Designing a minibinder against a HEPN domain protein

The target is a HEPN domain-containing protein from Enterobacterales, possibly just one domain of it. The site is a patch of helices and loops that mixes hydrophobic and charged side chains.

Target sequence: MAKLPFTKQELTRAWRDATAVSNVEARQNPHRLLLFYAVECGLKAVFLTQRNLDIIDEDNAVILSHDLNKIANLVLLPKAQLLPEGVSMKNCNINKTSTPRNCHVSQLNQVWRYGGKLTGPGTITDLMLEQKLLQINAWINKEL

The starting binder is a helical design of 76 residues: SDADASPEEKVEHPKLLRELAEALESDMEIKDKRKELARIRKEVAKGKSKRGKRFLRMVRNNEKVLARAYAAEAAQ

Predicted structure:
Amino acid sequence: MAKLPFTKQELTRAWRDATAVSNVEARQNPHRLLLFYAVECGLKAVFLTQRNLDIIDEDNAVILSHDLNKIANLVLLPKAQLLPEGVSMKNCNINKTSTPRNCHVSQLNQVWRYGGKLTGPGTITDLMLEQKLLQINAWINKEL
Amino acid sequence: SDADASPEEKVEHPKLLRELAEALESDMEIKDKRKELARIRKEVAKGKSKRGKRFLRMVRNNEKVLARAYAAEAAQ
């Protein structure tokens, strides 16, 4: 459905601007959400750069997924830098039943848009994902 | 328009486009991605439509990206 074409210059500007606004001490979810979108724009700009293209056309729009790990694979991001595919939010009570909330990485923007917090057992927190997004941004900066 | 573009104008190679996307999105080794794109290129080349020529250019452009990456990996 999203049929608006965007240029490499526009995607690069969006990457740079959203990164700058997100660059604060003690980030909160709105900053992480901006960082998520910055990385998406940056990876798409890298995609165009690698292919010597100036704009996302209809055919490439079909290839360019909204899933950050899929875009990262398209641009050959090192596998060690990929985001984990699944994360968990705190269980919530629905009709007196504790209900698990497992999220795919493609839903990470929803978690941060609606004030969610990653608290799953084990090791994956909002801060850890924030740091992985920053690492991907450093890679994007080298590739642009 | 509601009638959409004719089937050949918009979806001439819907299966091959999906296969291209799947190969590029995957975590396959670069050499295996190159093999898959070569297969897709061969299939597209059988057709002679103008839309097929655009798709062929897209496949070849992605092959160039993979070739450069493969060469860079080998130089490491």

Every structure and binding effect here is computed, so however plausible, none is a measurement. Each candidate is built on and compared with the baseline, meaning the best design so far.

The first candidate combines R54E and A69S. In the binder's fourth helix, Arg54 forms a salt bridge with target Asp59, and Ala69 grazes target Leu76. Provided both are present, the binder's hold is predicted to stay about the same, and the baseline stands. Glu54 has no stable contact, while Ser69 still grazes Leu76. The salt bridge looks dispensable, though the pairing could hide offsetting effects.

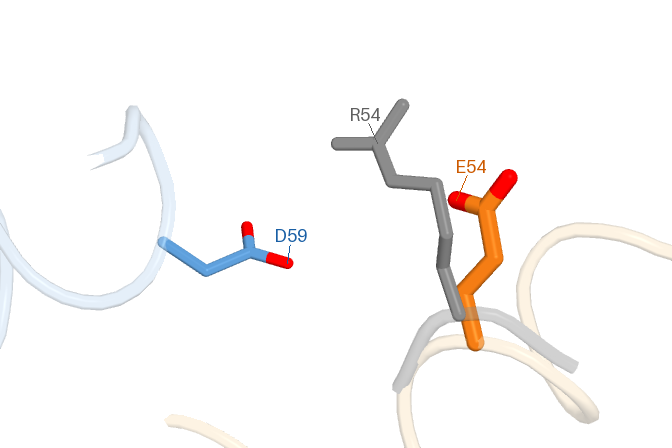
R54E beside target Asp59, with the old side chain in gray, the new one in orange and target residues in blue. Only one of the repeated predictions is pictured each time, with dashes for its possible hydrogen bonds; some don't hold up in repeat predictions, and the text doesn't count them.

Next is L24N, in the second helix, where binder Leu24 packs against target Leu74. Modelled binding drops sharply, so leucine stays. The variant has no reliable pose, probably because a polar amide is a poor partner for a leucine.

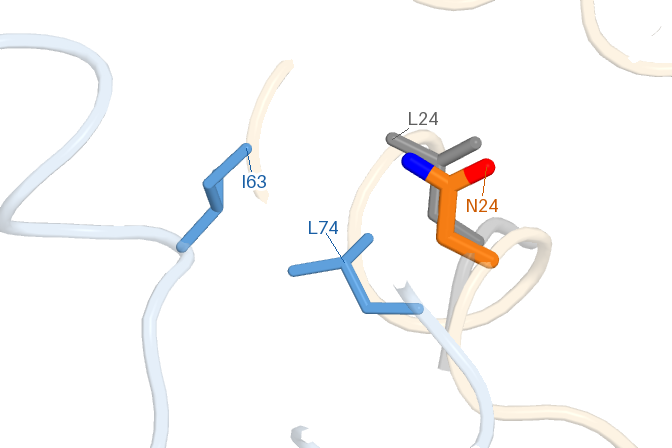
L24N with target Ile63 and Leu74.

R68K changes a fourth-helix arginine that hydrogen bonds to the backbone of target Gln50. Set against the baseline, its predicted binding is indistinguishable, and it is not adopted. Lysine keeps the charge but makes no lasting contact, suggesting that this bond adds little.

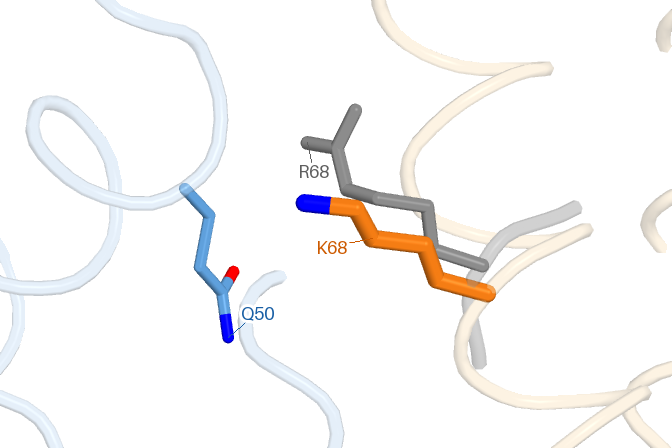
R68K with target Gln50.

E25F and N61D come together. Binder Glu25 rests on target Lys70 and Leu74, and its backbone hydrogen bonds to Asn73. Binder Asn61 packs on target Arg51 and bonds to its backbone. This pair may well bind far less tightly, by prediction, and is dropped. No dependable pose emerges. Aspartate lacks the amide hydrogen bond donor, and phenylalanine may suit the polar surroundings badly, but the two effects can't be separated.

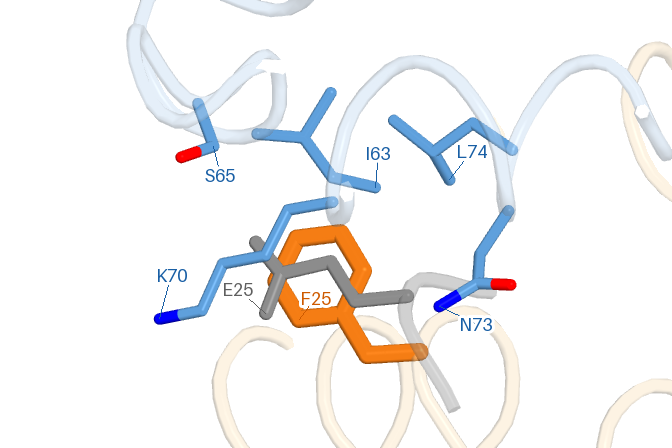
E25F with target Ile63, Ser65, Lys70, Asn73 and Leu74.

The next candidate carries L17V and D27E. Binder Leu17, in the second helix, packs on target Val62 and Ile63, while Asp27, in the following loop, bonds through its backbone to target Lys79. With both substitutions, the binder is predicted to grip better, and this becomes the baseline. Val17 only brushes its partners. Glu27 keeps the backbone bond and reaches target Leu82, despite the like charge of target Glu85 nearby. The extra reach may help, but neither substitution can claim the gain alone.

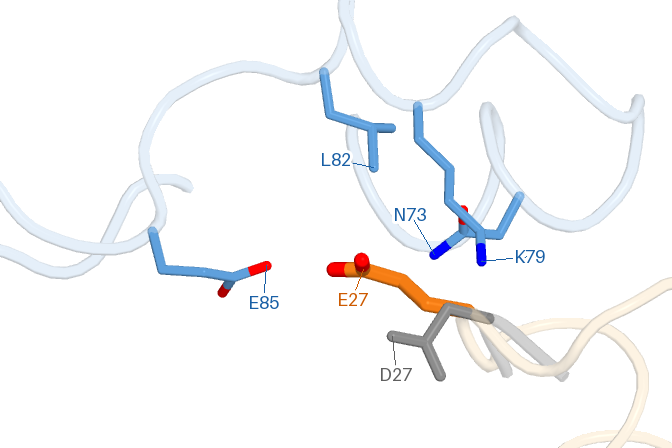
D27E with target Asn73, Lys79, Leu82 and Glu85.

L24P alters a leucine that now both packs on target Leu74 and shares a backbone-to-backbone hydrogen bond with it. Provided proline is there, the hold is expected to loosen greatly, so the baseline stays. The model finds no convincing pose. Proline likely distorts the helix as well as giving up leucine's packing.

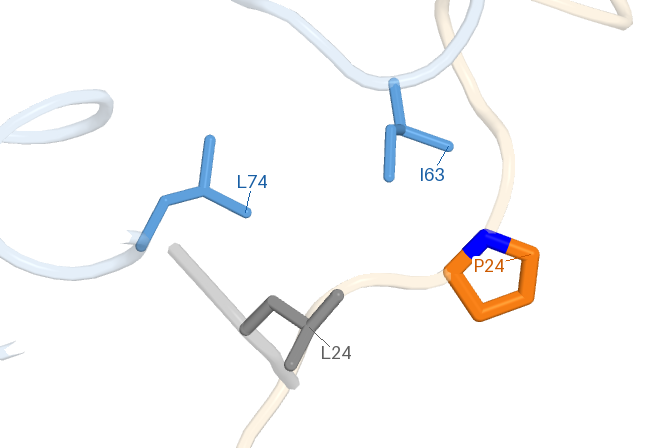
L24P laid onto the earlier pose, with target Ile63 and Leu74.

E27M is paired with N61W. Binder Glu27 contacts target Lys79 and Leu82, and Asn61 engages target Arg51. Binding falls steeply, per the model, and neither is kept. The pose is uncertain. Both polar side chains become greasy ones, and either change could be responsible.

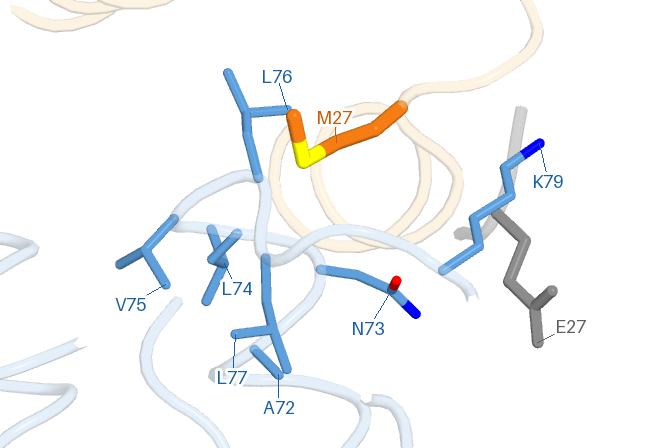
E27M laid onto the earlier pose, with target Ala72 through Leu77 and Lys79.

Then come E29Y and R51L. The binder's loop residue Glu29 forms a salt bridge with target Lys79, and the binder's own Arg51, in the fourth helix, skims target Glu58. Against the baseline, predicted binding is far inferior, and the pair is discarded. There is no trustworthy pose. Losing the charge partner of Lys79 is a plausible cause, though it isn't isolated.

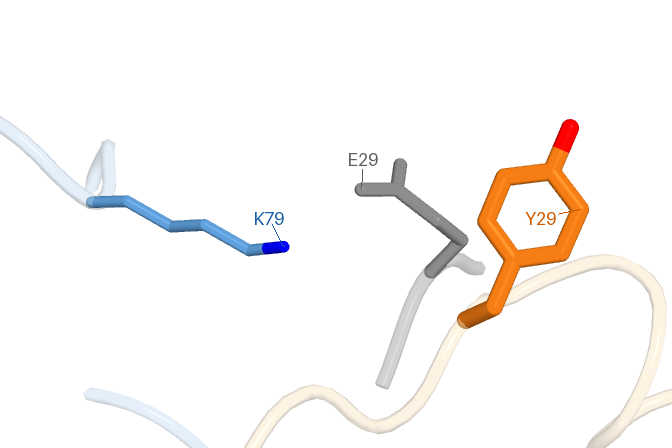
E29Y laid onto the earlier pose, with target Lys79.

E27Q swaps the acid beside target Lys79 and Leu82 for an amide of similar size. Taken alone, it may well bind much less tightly, the model says, so glutamate remains. The binder shifts, Gln27 merely grazes target Asn73, and binder Arg68 loses its bond to target Gln50. Negative charge near Lys79 may matter, even though the modelled hydrogen bond uses the binder's backbone.

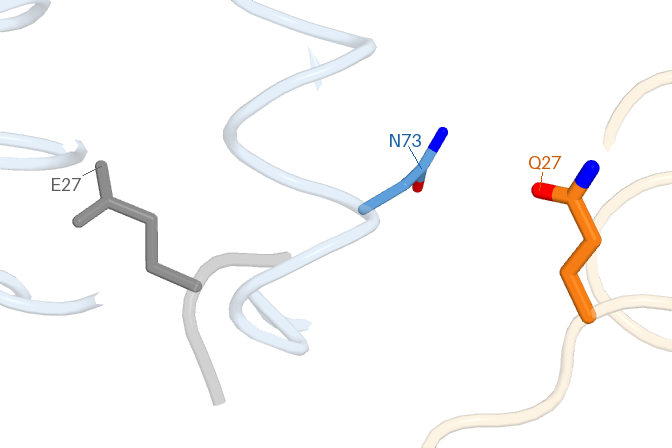
E27Q with target Asn73, the old binder laid onto the new pose.

P7L sits in the binder's first helix, where Pro7 has no regular contact with the target. With leucine, the predicted grip is about the same, and the baseline is unchanged. Leu7 does pack on target Val62, but this added contact apparently contributes little.

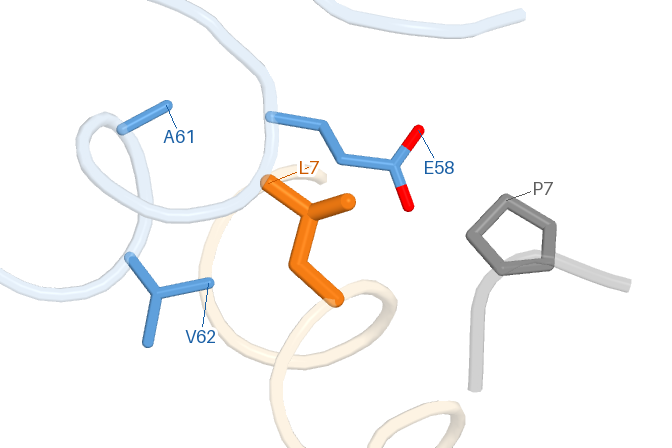
P7L with target Glu58, Ala61 and Val62, the old binder laid onto the new pose.

E27L puts a hydrocarbon in place of the glutamate touching target Lys79 and Leu82. Provided leucine is present, the modelled hold loosens drastically, and it is rejected. No credible pose remains. Leucine might seem a natural partner for Leu82, but as with glutamine, the missing charge may be what counts.

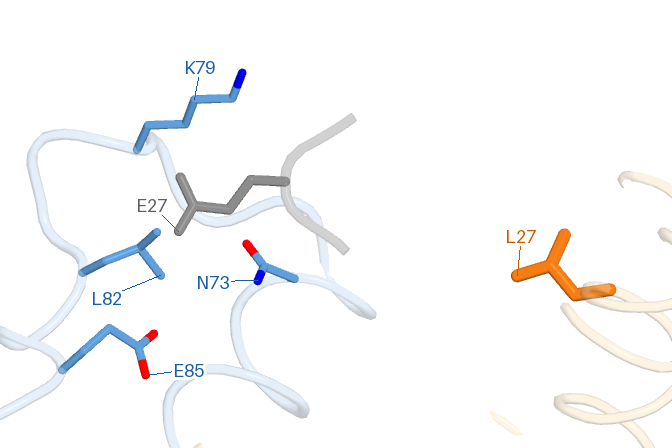
E27L laid onto the earlier pose, with target Asn73, Lys79, Leu82 and Glu85.

E27D and A69I shorten that same glutamate and enlarge the binder alanine that grazes target Leu76. Computed binding drops a long way, and the baseline stands. The pose is again unreliable. Aspartate may fall short of Leu82, but the starting design docked with Asp27, so crowding by isoleucine is also a suspect.

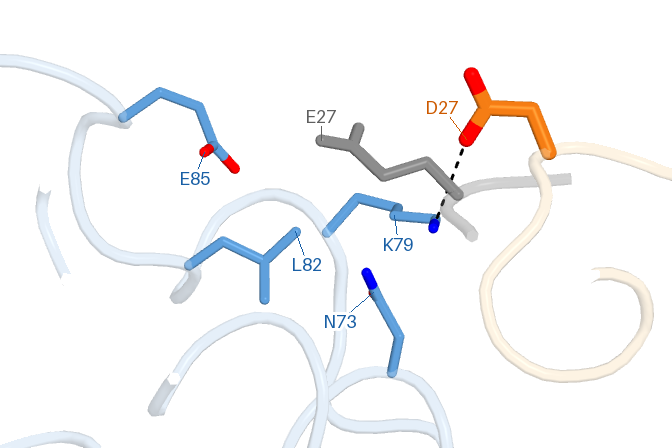
E27D with target Asn73, Lys79, Leu82 and Glu85.

R51Y comes with V65H. Binder Arg51 skims target Glu58, and Val65, further along the fourth helix, packs on target Gln50 and Arg51. Compared with the baseline, this variant is predicted to bind far worse and is set aside. Tyr51 has no stable contact. His65 keeps both partners and adds target Leu76, on which binder Ile30 now packs too. These contacts don't explain the loss.

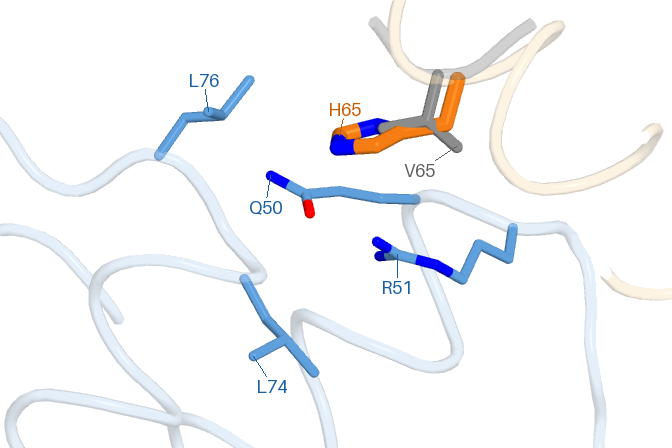
V65H with target Gln50, Arg51, Leu74 and Leu76.

E29W and V65Q replace the binder's salt bridge partner for target Lys79 and the valine against target Gln50 and Arg51. Together they may well bind far less tightly, by prediction, and neither goes forward. No pose is well supported. The lost charge could be to blame, as could a longer, polar side chain at position 65.

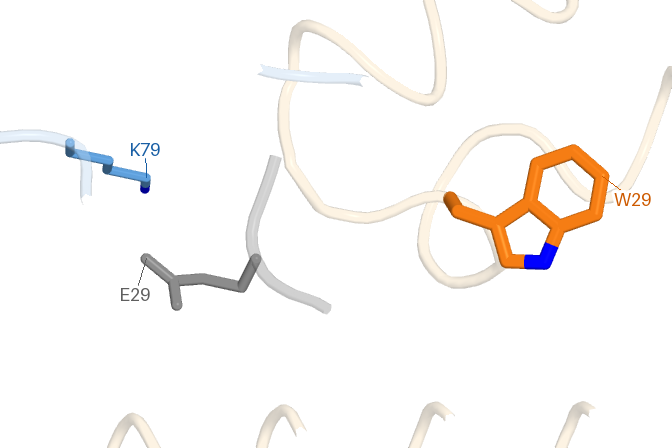
E29W laid onto the earlier pose, with target Lys79.

L24W places a large aromatic where binder Leu24 meets target Leu74. With it, the expected grip is much worse, so leucine is retained. The binder has no settled pose. Tryptophan is hydrophobic but probably too bulky here.

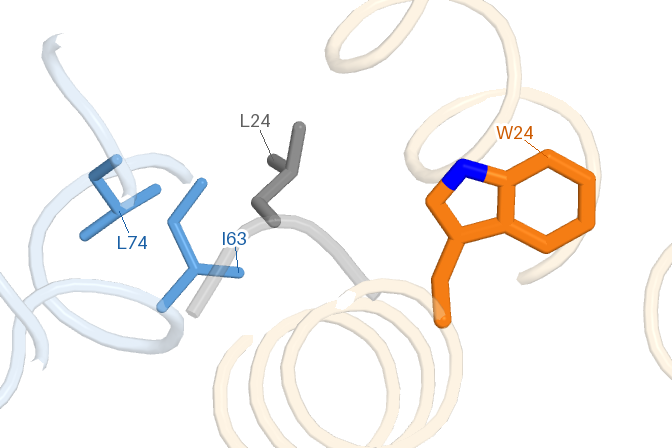
L24W laid onto the earlier pose, with target Ile63 and Leu74.

L24Y offers a smaller aromatic at the same contact with target Leu74. Provided tyrosine is present, the predicted hold loosens severely, and the baseline stays. This variant also lacks a reliable pose. Taken with asparagine, proline and tryptophan, that suggests the spot needs leucine's shape as well as its hydrophobicity.

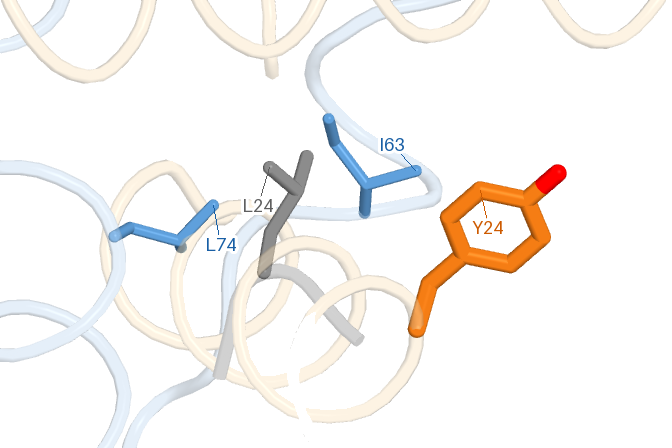
L24Y laid onto the earlier pose, with target Ile63 and Leu74.

E25R reverses the charge of binder Glu25, which at this stage packs on target Lys70 and bonds through its backbone to target Asn73. Binding rises, per the model, and this becomes the baseline. Arg25 keeps those contacts, packs on target Leu74, and hydrogen bonds to the backbone of target Val62, Ile63 and Leu64. Its long side chain can present several donors to the carbonyls where a helix gives way to a loop, which likely outweighs having Lys70 nearby.

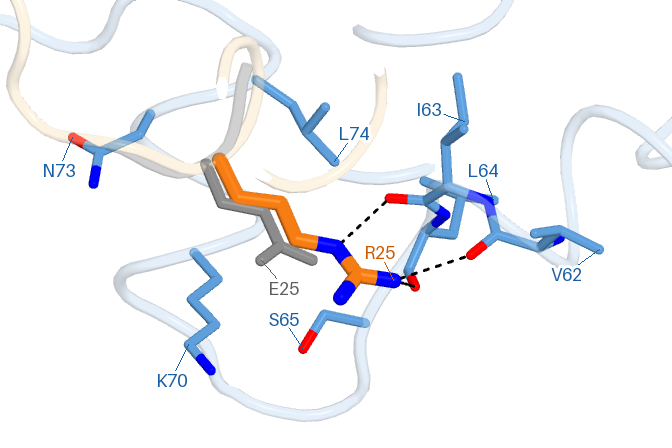
E25R with target Val62, Ile63, Leu64, Ser65, Lys70, Asn73 and Leu74.

V17L restores the original leucine where binder Val17 now packs on target Val62. Set against the baseline, its predicted binding is far inferior, so valine stays. The pose shifts and Leu17 has no steady contact. Binder Ala21 also leaves target Ile63, and Asn61 loses its bond to the backbone of target Arg51. Leucine packed here in the starting design, so its fit probably depends on the other substitutions.

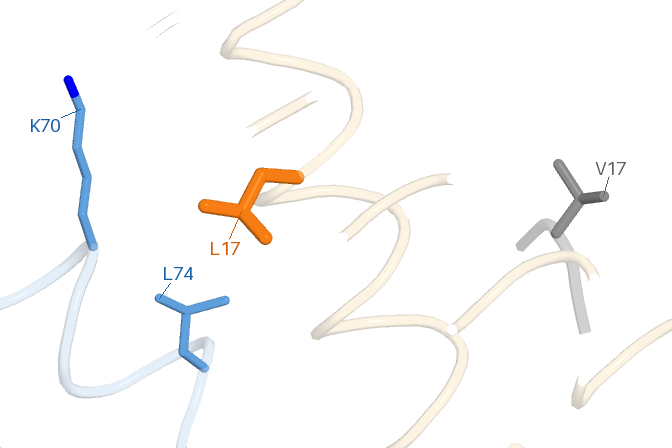
V17L with target Lys70 and Leu74, the old binder laid onto the new pose.

The best design overall carries L17V, E25R and D27E. It has a confidently modelled interface and is predicted to bind far better than the start.

Final sequence: SDADASPEEKVEHPKLVRELAEALRSEMEIKDKRKELARIRKEVAKGKSKRGKRFLRMVRNNEKVLARAYAAEAAQ

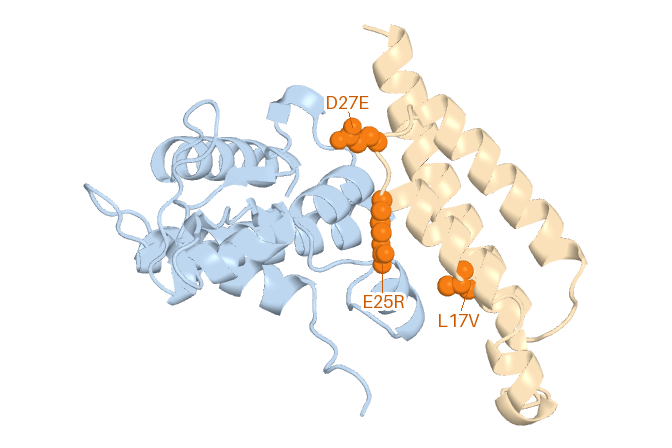
The final complex, with the target pale blue, the binder pale orange and the side chains that differ from the start as orange spheres.

For this target, the predictions favor a binder anchored by its second helix and the loop after it. That means leucine at 24 against target Leu74, arginine at 25 bonding to the target backbone from Val62 to Leu64, and glutamate at 27 near target Lys79 and Leu82. In that setting, a compact valine at 17 suits target Val62. Binder Glu29, paired with target Lys79, and Asn61 and Val65, against target Arg51, also look worth keeping, although they were only changed in pairs. Binder positions 7 and 68 appear more forgiving, as perhaps does 54. The predictions argue against asparagine, proline or aromatics at 24, neutral side chains at 27, and assuming that an extra contact means a better design.